Side-chain choices in a minibinder against a Verrucomicrobiota acylphosphatase

A binder at this site on a Verrucomicrobiota acylphosphatase had to cover exposed leucine, phenylalanine and proline side chains while accommodating the glutamates among them. Burying nonpolar surface is generally favorable, but taking water away from a carboxylate is costly unless a polar partner replaces it. All structures and outcomes described here were computed, so the rankings reflect predictions about the interface and no measured affinity.

Target sequence: MSTKCFRVNVKFKGRVQGVGFRWNVKDVSRAYSVTGYVKNLPEGSVELLAEGKEPEVLSFLFEVEERMLGYVTHRVQLPRIGVRQYSSFKITY

Starting minibinder, 86 residues: DDDDEDEAQAAARRRRRAADAHLSKAERVAKKMRRLRGYIIYFFRYYGPESAGKYSPASLEEAMRRFRKNTKFMMREILAEAAKPQ

Computed backbone of the complex, before any changes:
């Protein structure tokens, strides 16, 4: 049975494709105990799903936002507590 | 399964320990302080004044309860790191 975790799904809009956004998200994730994914969406936005302990997830998201300051219009979905769905953090397509 | 989840978390912990191996105690404490600061700032991005009308009172109360618990834990981790000999 998977452990319950904090999960946030965020859609980033702005100059977020073709600028190394996904690479930066993946790089930041290496310093945090988070799982999930980051991927480009067909309409030009980037979807990020992160799960883990709440302070890890929110600290991770803050660092992503700081690193990408000036590129993104931030979109926030409400966080959820749920069963862990991913075993790693990766770029998906 | 749980073994795969442990392995991913263990790998992240090993990467963090390796990245921190050359840091002084003061640098390790500062790093933990920066993580707490990021959590606080991002928490208030979602639950702060600009968002006060978007959540029910019950939902906001629960978020504040989690905030108190999590910041207390993170502060304890900072103090534990500061107490280490090196």
């Amino acid at each position: 049975m998977s452990t319950k975790c904090f999960r946030v799904n965020v859609k980033f809009k702005g100059r977020v494709q073709g600028v190394g956004f996904r690479w930066n998200v993946k790089d930041v994730s290496r310093a945090y105990s988070v799982t999930g994914y980051v991927k480009n969406l067909p309409e030009g936005s980037v979807e990020l799903l992160a799960e883990g302990k709440e302070p890890e997830v929110l600290s991770f998201l803050f660092e992503v936002e700081e690193r990408m300051l000036g590129y993104v219009t931030h979109r926030v979905q409400l966080p959820r507590i749920g069963v862990r769905q991913y075993s790693s953090f990766k770029i998906t397509y | 399964d749980d073994d795969d989840e442990d392995e991913a978390q263990a790998a992240a912990r090993r990467r963090r320990r390796a990245a921190d191996a050359h840091l002084s105690k003061a640098e390790r404490v500062a790093k933990k302080m920066r993580r707490l600061r990021g959590y606080i700032i991002y928490f208030f991005r979602y639950y702060g004044p600009e968002s006060a009308g978007k959540y029910s009172p019950a939902s906001l109360e629960e978020a504040m309860r989690r905030f108190r618990k999590n910041t207390k834990f993170m502060m304890r981790e900072i103090l534990a790191e500061a107490a280490k000999p090196q």

In the starting model, the binder's second helix laid Y39, I41, Y42 and Y46 over the target helix bearing L58 and F62, with binder R45 pairing with target E65. Binder R16 and R35 reached target A31 and E56, while R66 and N70 on the binder's fourth helix met target E54. Each candidate was made from and compared with the reference, the best design up to that point, beginning with this one.

N70R ranked lower than the reference. Binder N70 had donated a hydrogen bond to target E54 and rested against P55, and with arginine there the binder could not be placed reliably. A positive charge might seem suited to a glutamate, but the longer side chain may not have fitted the space.

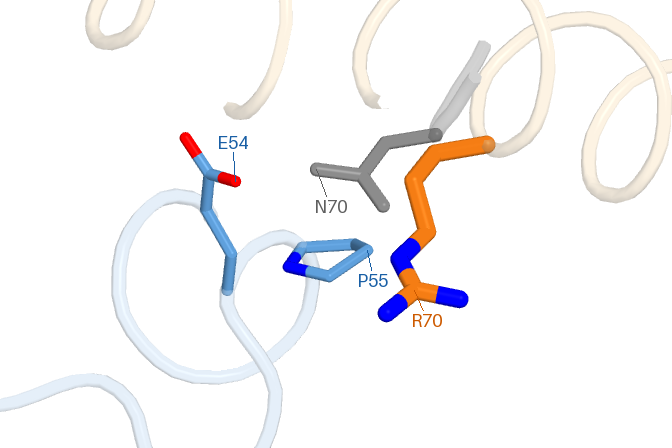
Binder mutation N70R, with the old side chain in gray, the new one in orange, and target E54 and P55 in blue. In every panel, a dashed line is a polar contact in that particular model; the description keeps to bonds found in a majority of the models.

R35I/R66P left predicted binding essentially unchanged. Isoleucine kept the contact with target Y32 and the backbone hydrogen bond to S59, but gave up arginine's hydrogen bond to the A31 backbone and its salt bridge to E56. Proline lost the salt bridge to target E54 and hardly reached that residue. The binder shifted, taking its Y46 off target L58 and making contacts near its N-terminus with target T3, S33 and R84, which may have offset the losses. Neither mutation was kept.

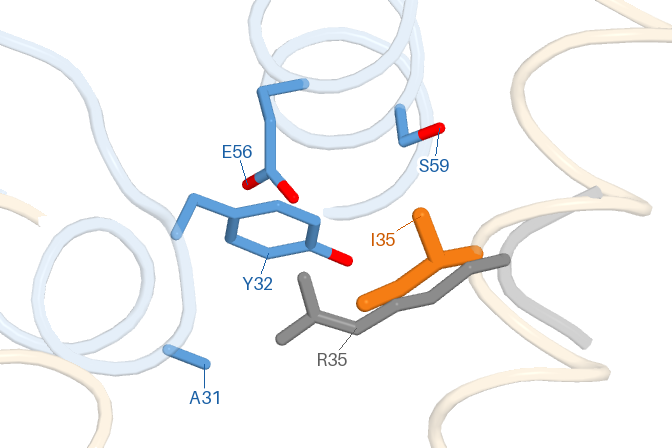
Binder mutation R35I with target A31, Y32, E56 and S59.

R35L alone ranked level with the reference and was not carried forward. Leucine also retained the contacts with target Y32 and S59 while losing those with A31 and E56, and a shift in pose brought binder D6 and A8 against target R84. The charge at binder position 35 therefore appeared dispensable when an aliphatic side chain took its place.

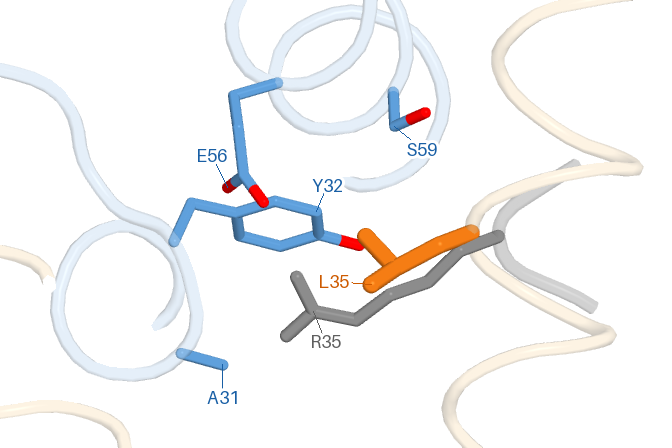
Binder mutation R35L beside target A31, Y32, E56 and S59.

With I41Y, predicted binding was about the same. Tyrosine lay against target F62 as isoleucine had, so the aromatic ring offered no evident advantage. Elsewhere, binder R15 gained a hydrogen bond to the backbone of target R30, and binder R45 lost its salt bridge to target E65. The reference kept I41.

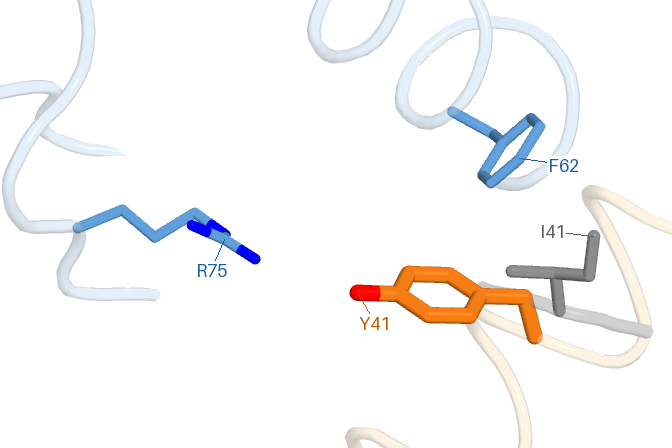
Binder mutation I41Y with target F62 and R75.

N70H made no appreciable difference to the ranking and was set aside. Histidine touched target E54 and P55 without reproducing asparagine's hydrogen bond, and binder Q9 picked up target S33. That hydrogen bond was apparently not essential, at least with a fairly compact polar replacement.

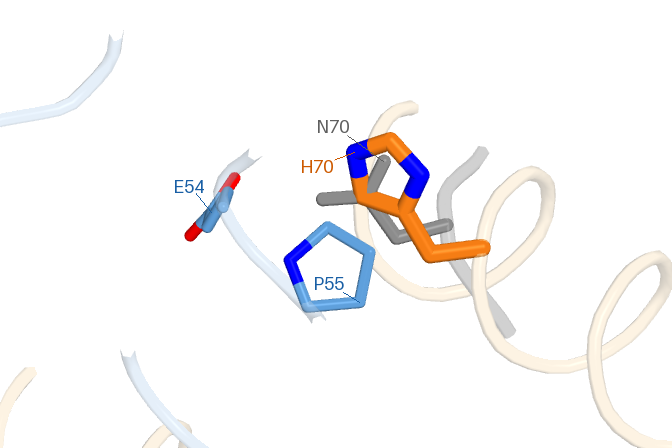
Binder mutation N70H next to target E54 and P55.

Y42V was predicted to boost binding and became the reference. In the middle of the binder's second helix, tyrosine had spread across target L58, L61, F62 and E65. Valine touched only L58 and F62, but the neighboring binder residue F43 now reached target L58 too. A smaller, wholly nonpolar side chain may have let the helix settle better onto the hydrophobic patch, even though it touched less of the target itself.

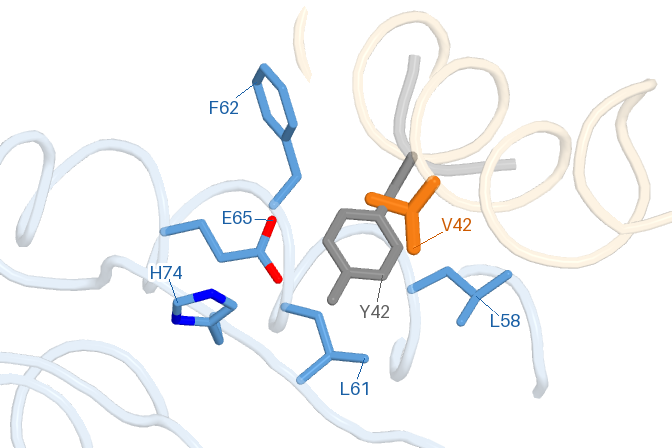
Binder mutation Y42V among target L58, L61, F62, E65 and H74.

Y47I ranked far lower than the new reference. Binder Y47, also on the second helix, had only grazed target F6, E54 and P79, and isoleucine made no lasting contact. Such light contacts did not explain so large a drop, although the ring may have helped shape the edge of the interface or support the binder's fold.

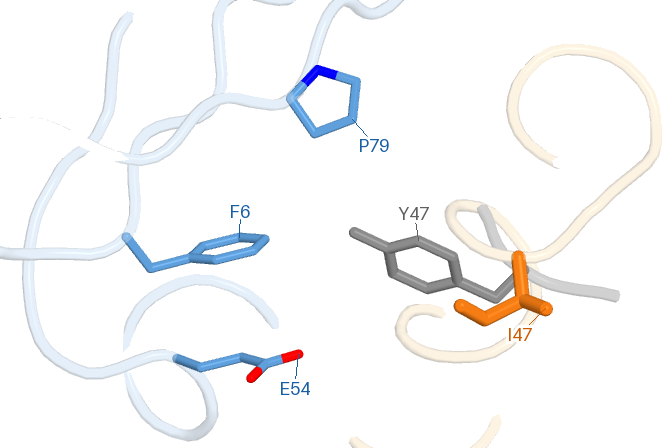
Binder mutation Y47I with target F6, E54 and P79.

Y39F was expected to reduce affinity sharply. Binder Y39 had sat against target E54, P55 and L58, and the phenylalanine candidate yielded no dependable model of the complex. Since only the hydroxyl was removed, a polar tip probably mattered beside the glutamate, though no specific hydrogen bond had been identified for it.

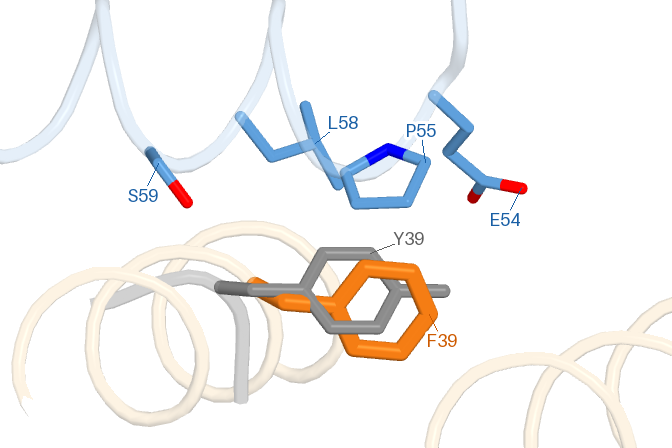
Binder mutation Y39F, laid onto the earlier design's pose, with target E54, P55, L58 and S59.

Predicted binding was reduced by A12Y/Y47I. On the binder's first helix, alanine had only brushed target R30, Y32 and S33, whereas tyrosine made fuller contact with A31, Y32 and S33. Binder I47 again had no stable partner. Binder R16 lost its salt bridge to target E56, and binder R15 no longer sat near the like charge of target R30. The drop was smaller than for Y47I alone, suggesting that A12Y compensated in part, but the pair was not kept.

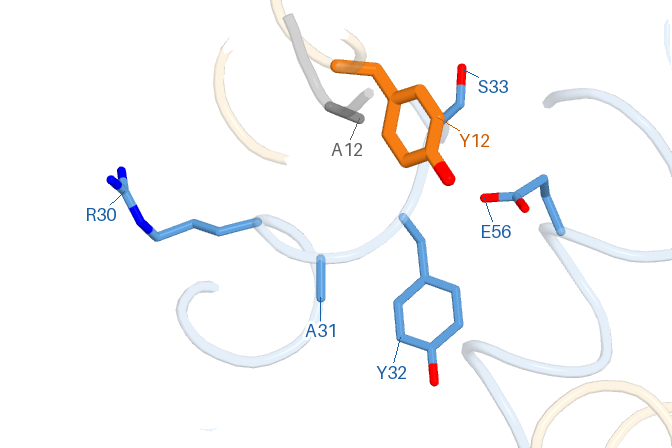
Binder mutation A12Y with target R30, A31, Y32, S33 and E56.

The A52L candidate ranked about even with the reference, which stayed as it was. Neither alanine nor leucine at this position in the binder's third helix held a contact with the target. Binder V42 gained a contact with target L61, with no evident benefit.

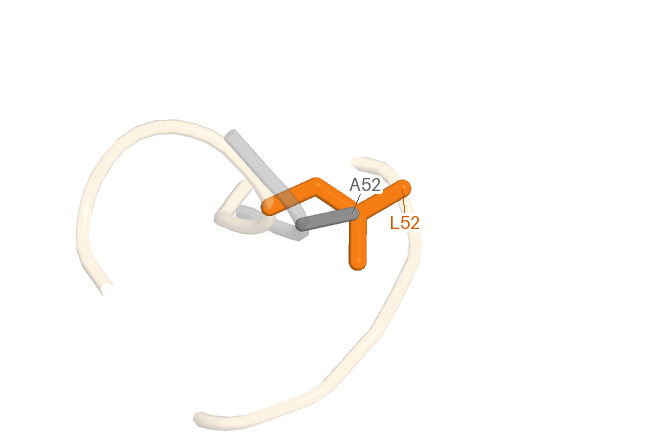
Binder mutation A52L, with no target residue close enough to be drawn.

R35G was predicted to diminish binding greatly. Glycine preserved the backbone hydrogen bond to target S59 but lost the interactions with A31, Y32 and E56. Leucine had been tolerated in the starting design without the A31 and E56 contacts, so the likelier causes were the uncovering of target Y32 and glycine's tendency to destabilize a helix.

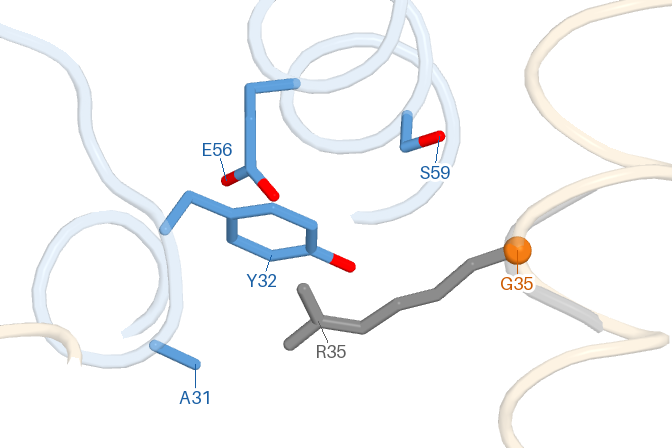
Binder mutation R35G near target A31, Y32, E56 and S59.

R15D/R35Y ranked far below the reference. Binder R15 had been close to target R30, so aspartate could in principle have turned repulsion into attraction, while tyrosine replaced the arginine lying against target Y32. No trustworthy pose emerged. The rigid ring may have fitted poorly where aliphatic chains were accepted, but neither mutation was tested alone.

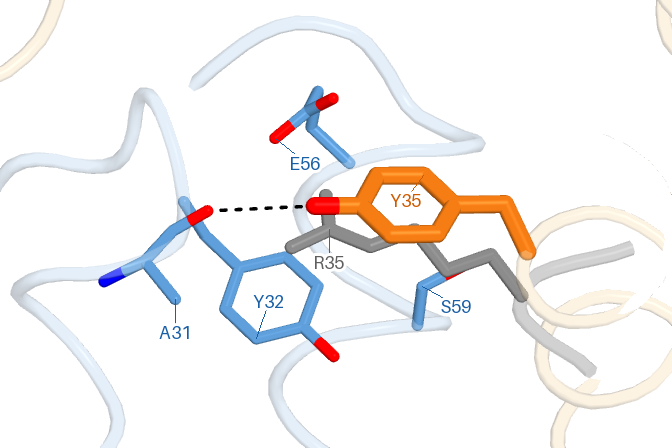
Binder mutation R35Y with target A31, Y32, E56 and S59.

For Y47N, predicted binding was reduced. Asparagine lost tyrosine's glancing contacts with target F6, E54 and P79, as isoleucine had, though at a smaller cost. Both results were consistent with a need for tyrosine's size or ring, and the contacts did not explain the difference between them.

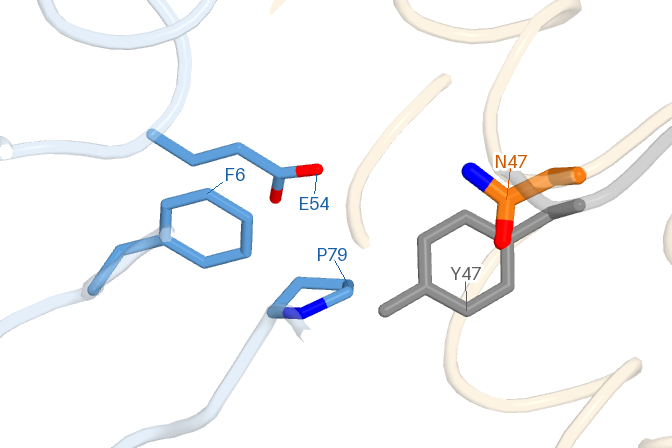
Binder mutation Y47N beside target F6, E54 and P79.

N70F ranked much lower. The hydrogen bond to target E54 and the contact with P55 gave way to a complex with no reliable arrangement. Taken with the arginine and histidine candidates, this suggested that binder position 70 needed both modest size and polarity. A phenyl ring would have offered the nearby carboxylate no hydrogen bond donor.

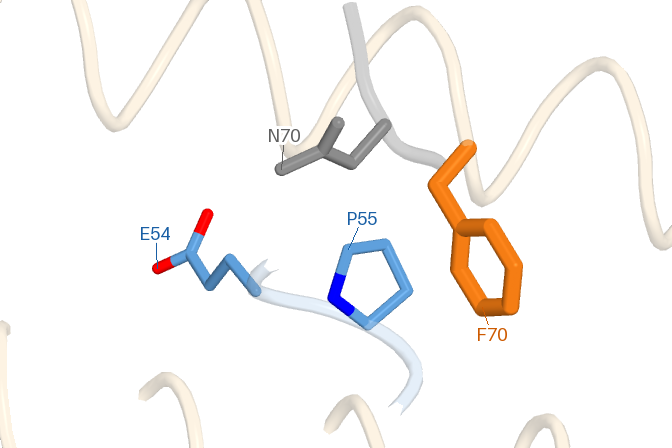
Binder mutation N70F with target E54 and P55.

V42I was expected to enhance affinity, and it was carried forward. Isoleucine touched the same target residues as valine, L58 and F62. Its additional carbon may have filled the space more completely without tyrosine's bulk, and isoleucine is also somewhat better suited to a helix than valine.

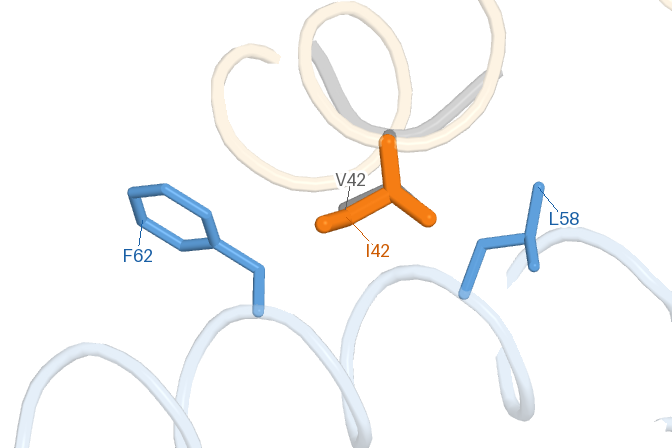
Binder mutation V42I against target L58 and F62.

With Y39L, predicted binding was greatly reduced. Tyrosine's position over target E54, P55 and L58 again proved sensitive, and the binder's placement became uncertain. Neither an aromatic nor an aliphatic hydrophobe had substituted for binder Y39, which strengthened the inference that its hydroxyl mattered.

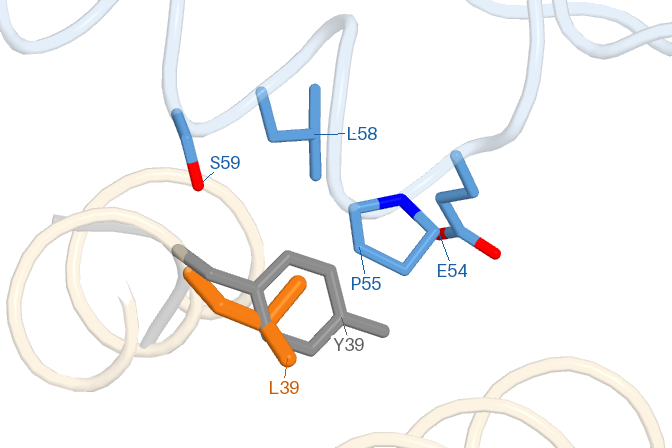
Binder mutation Y39L, superimposed on the earlier design's pose, with target E54, P55, L58 and S59.

R37L/Y46I ranked higher, and both mutations entered the reference. Binder position 37 had no persistent target contact before or after. Binder Y46 had by then been touching target V8, L58, Q77 and P79, and isoleucine kept all but V8. Binder I42 also reached target L61, and binder Y55, in a loop, met target P79. Trimming another tyrosine may have allowed a closer fit where the target's helix adjoins its strands, but an effect of R37L on the binder's second helix could not be separated from this.

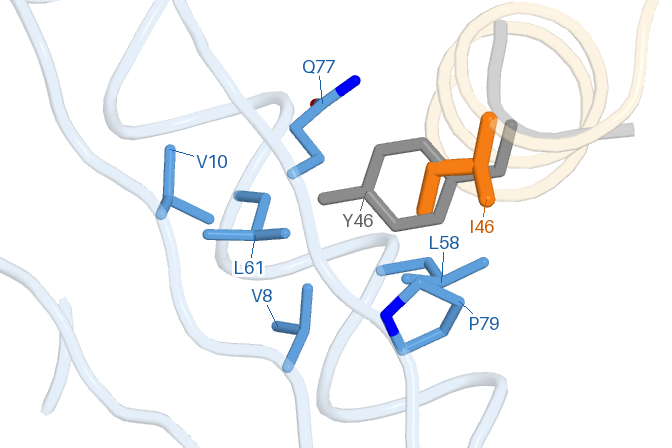
Binder mutation Y46I among target V8, V10, L58, L61, Q77 and P79.

Predicted binding was improved by R17D, which was adopted. Neither residue at this position in the binder's first helix engaged the target steadily, so the effect seemed indirect. Binder D6 and Q9 gained contacts with target K53, Q9 also met target E56, and binder R15 was no longer close to the charge of target R30. Binder R35 meanwhile lost its bonds to target A31 and E56. An acidic residue in a run of arginines may have eased repulsion within the helix and changed how it lay.

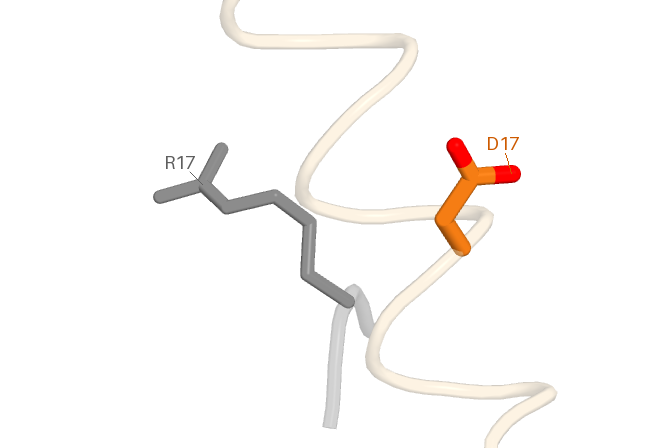
Binder mutation R17D, with the old binder laid onto the new pose and no target residue near enough to be drawn.

A8L/N70Y was predicted to diminish binding and was not kept. Leucine, like alanine, only skimmed target S33. Tyrosine retained the contact with target P55 but lost the hydrogen bond to E54. Binder R35, Y39 and I42 also lost contacts with target S59, E54 and L61, respectively. A large residue at position 70 disturbing the adjacent helix would have fitted the earlier results there, although a contribution from A8L could not be excluded.

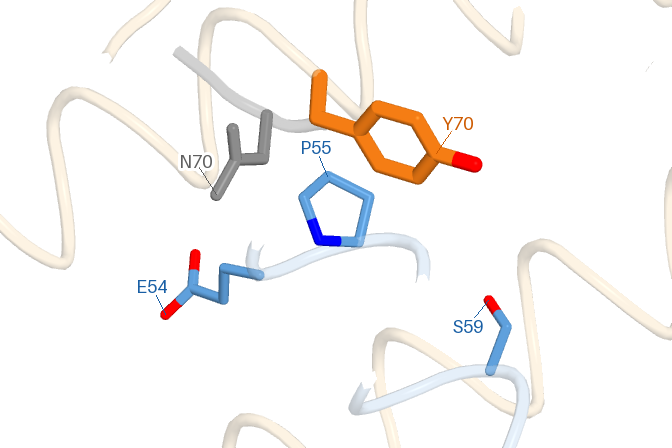
Binder mutation N70Y with target E54, P55 and S59.

The best design of the series carried R17D/R37L/Y42I/Y46I relative to the start. It ranked far higher than the starting design, and its interface was predicted with confidence.

Final sequence: DDDDEDEAQAAARRRRDAADAHLSKAERVAKKMRRLLGYIIIFFRIYGPESAGKYSPASLEEAMRRFRKNTKFMMREILAEAAKPQ

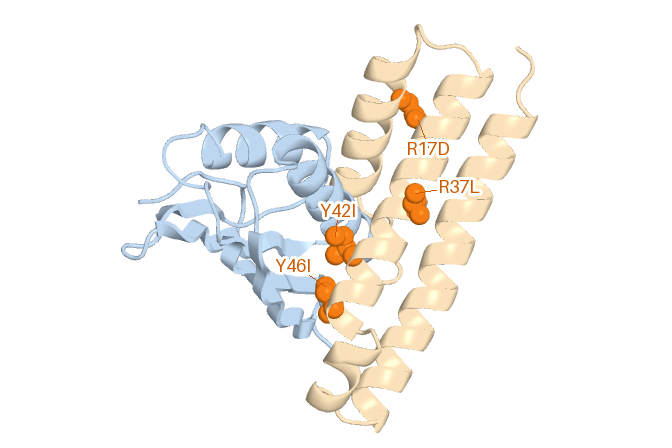
The whole final complex, with the target in pale blue, the binder in pale orange, and side chains that differ from the start as orange spheres.

The predictions favored a binder helix presenting medium-sized nonpolar side chains to target L58, L61 and F62. At binder position 42, isoleucine ranked above valine and valine above tyrosine, with I41 and F43 completing the patch. Isoleucine at binder position 46, facing target Q77 and P79, was favored in combination with L37. Tyrosine remained the preferred residue at binder position 39, over target E54, P55 and L58, and at position 47, beside target P79. Every replacement tried at those positions ranked lower.

Around that core, the favored design met the target's glutamates with polar partners: binder R16 with E56, R34 with E66, R45 with E65, and R66 and N70 with E54, although none of those salt bridges was tested in isolation. Binder position 70 suited a compact polar residue, asparagine or histidine. Position 35 accepted arginine or a sizeable aliphatic chain against target Y32, and position 17 did better with aspartate than arginine. The predictions argued against glycine at binder position 35, long or bulky residues at 70, and giving up the tyrosines at 39 and 47, however conservative the mutation or light the contact appeared.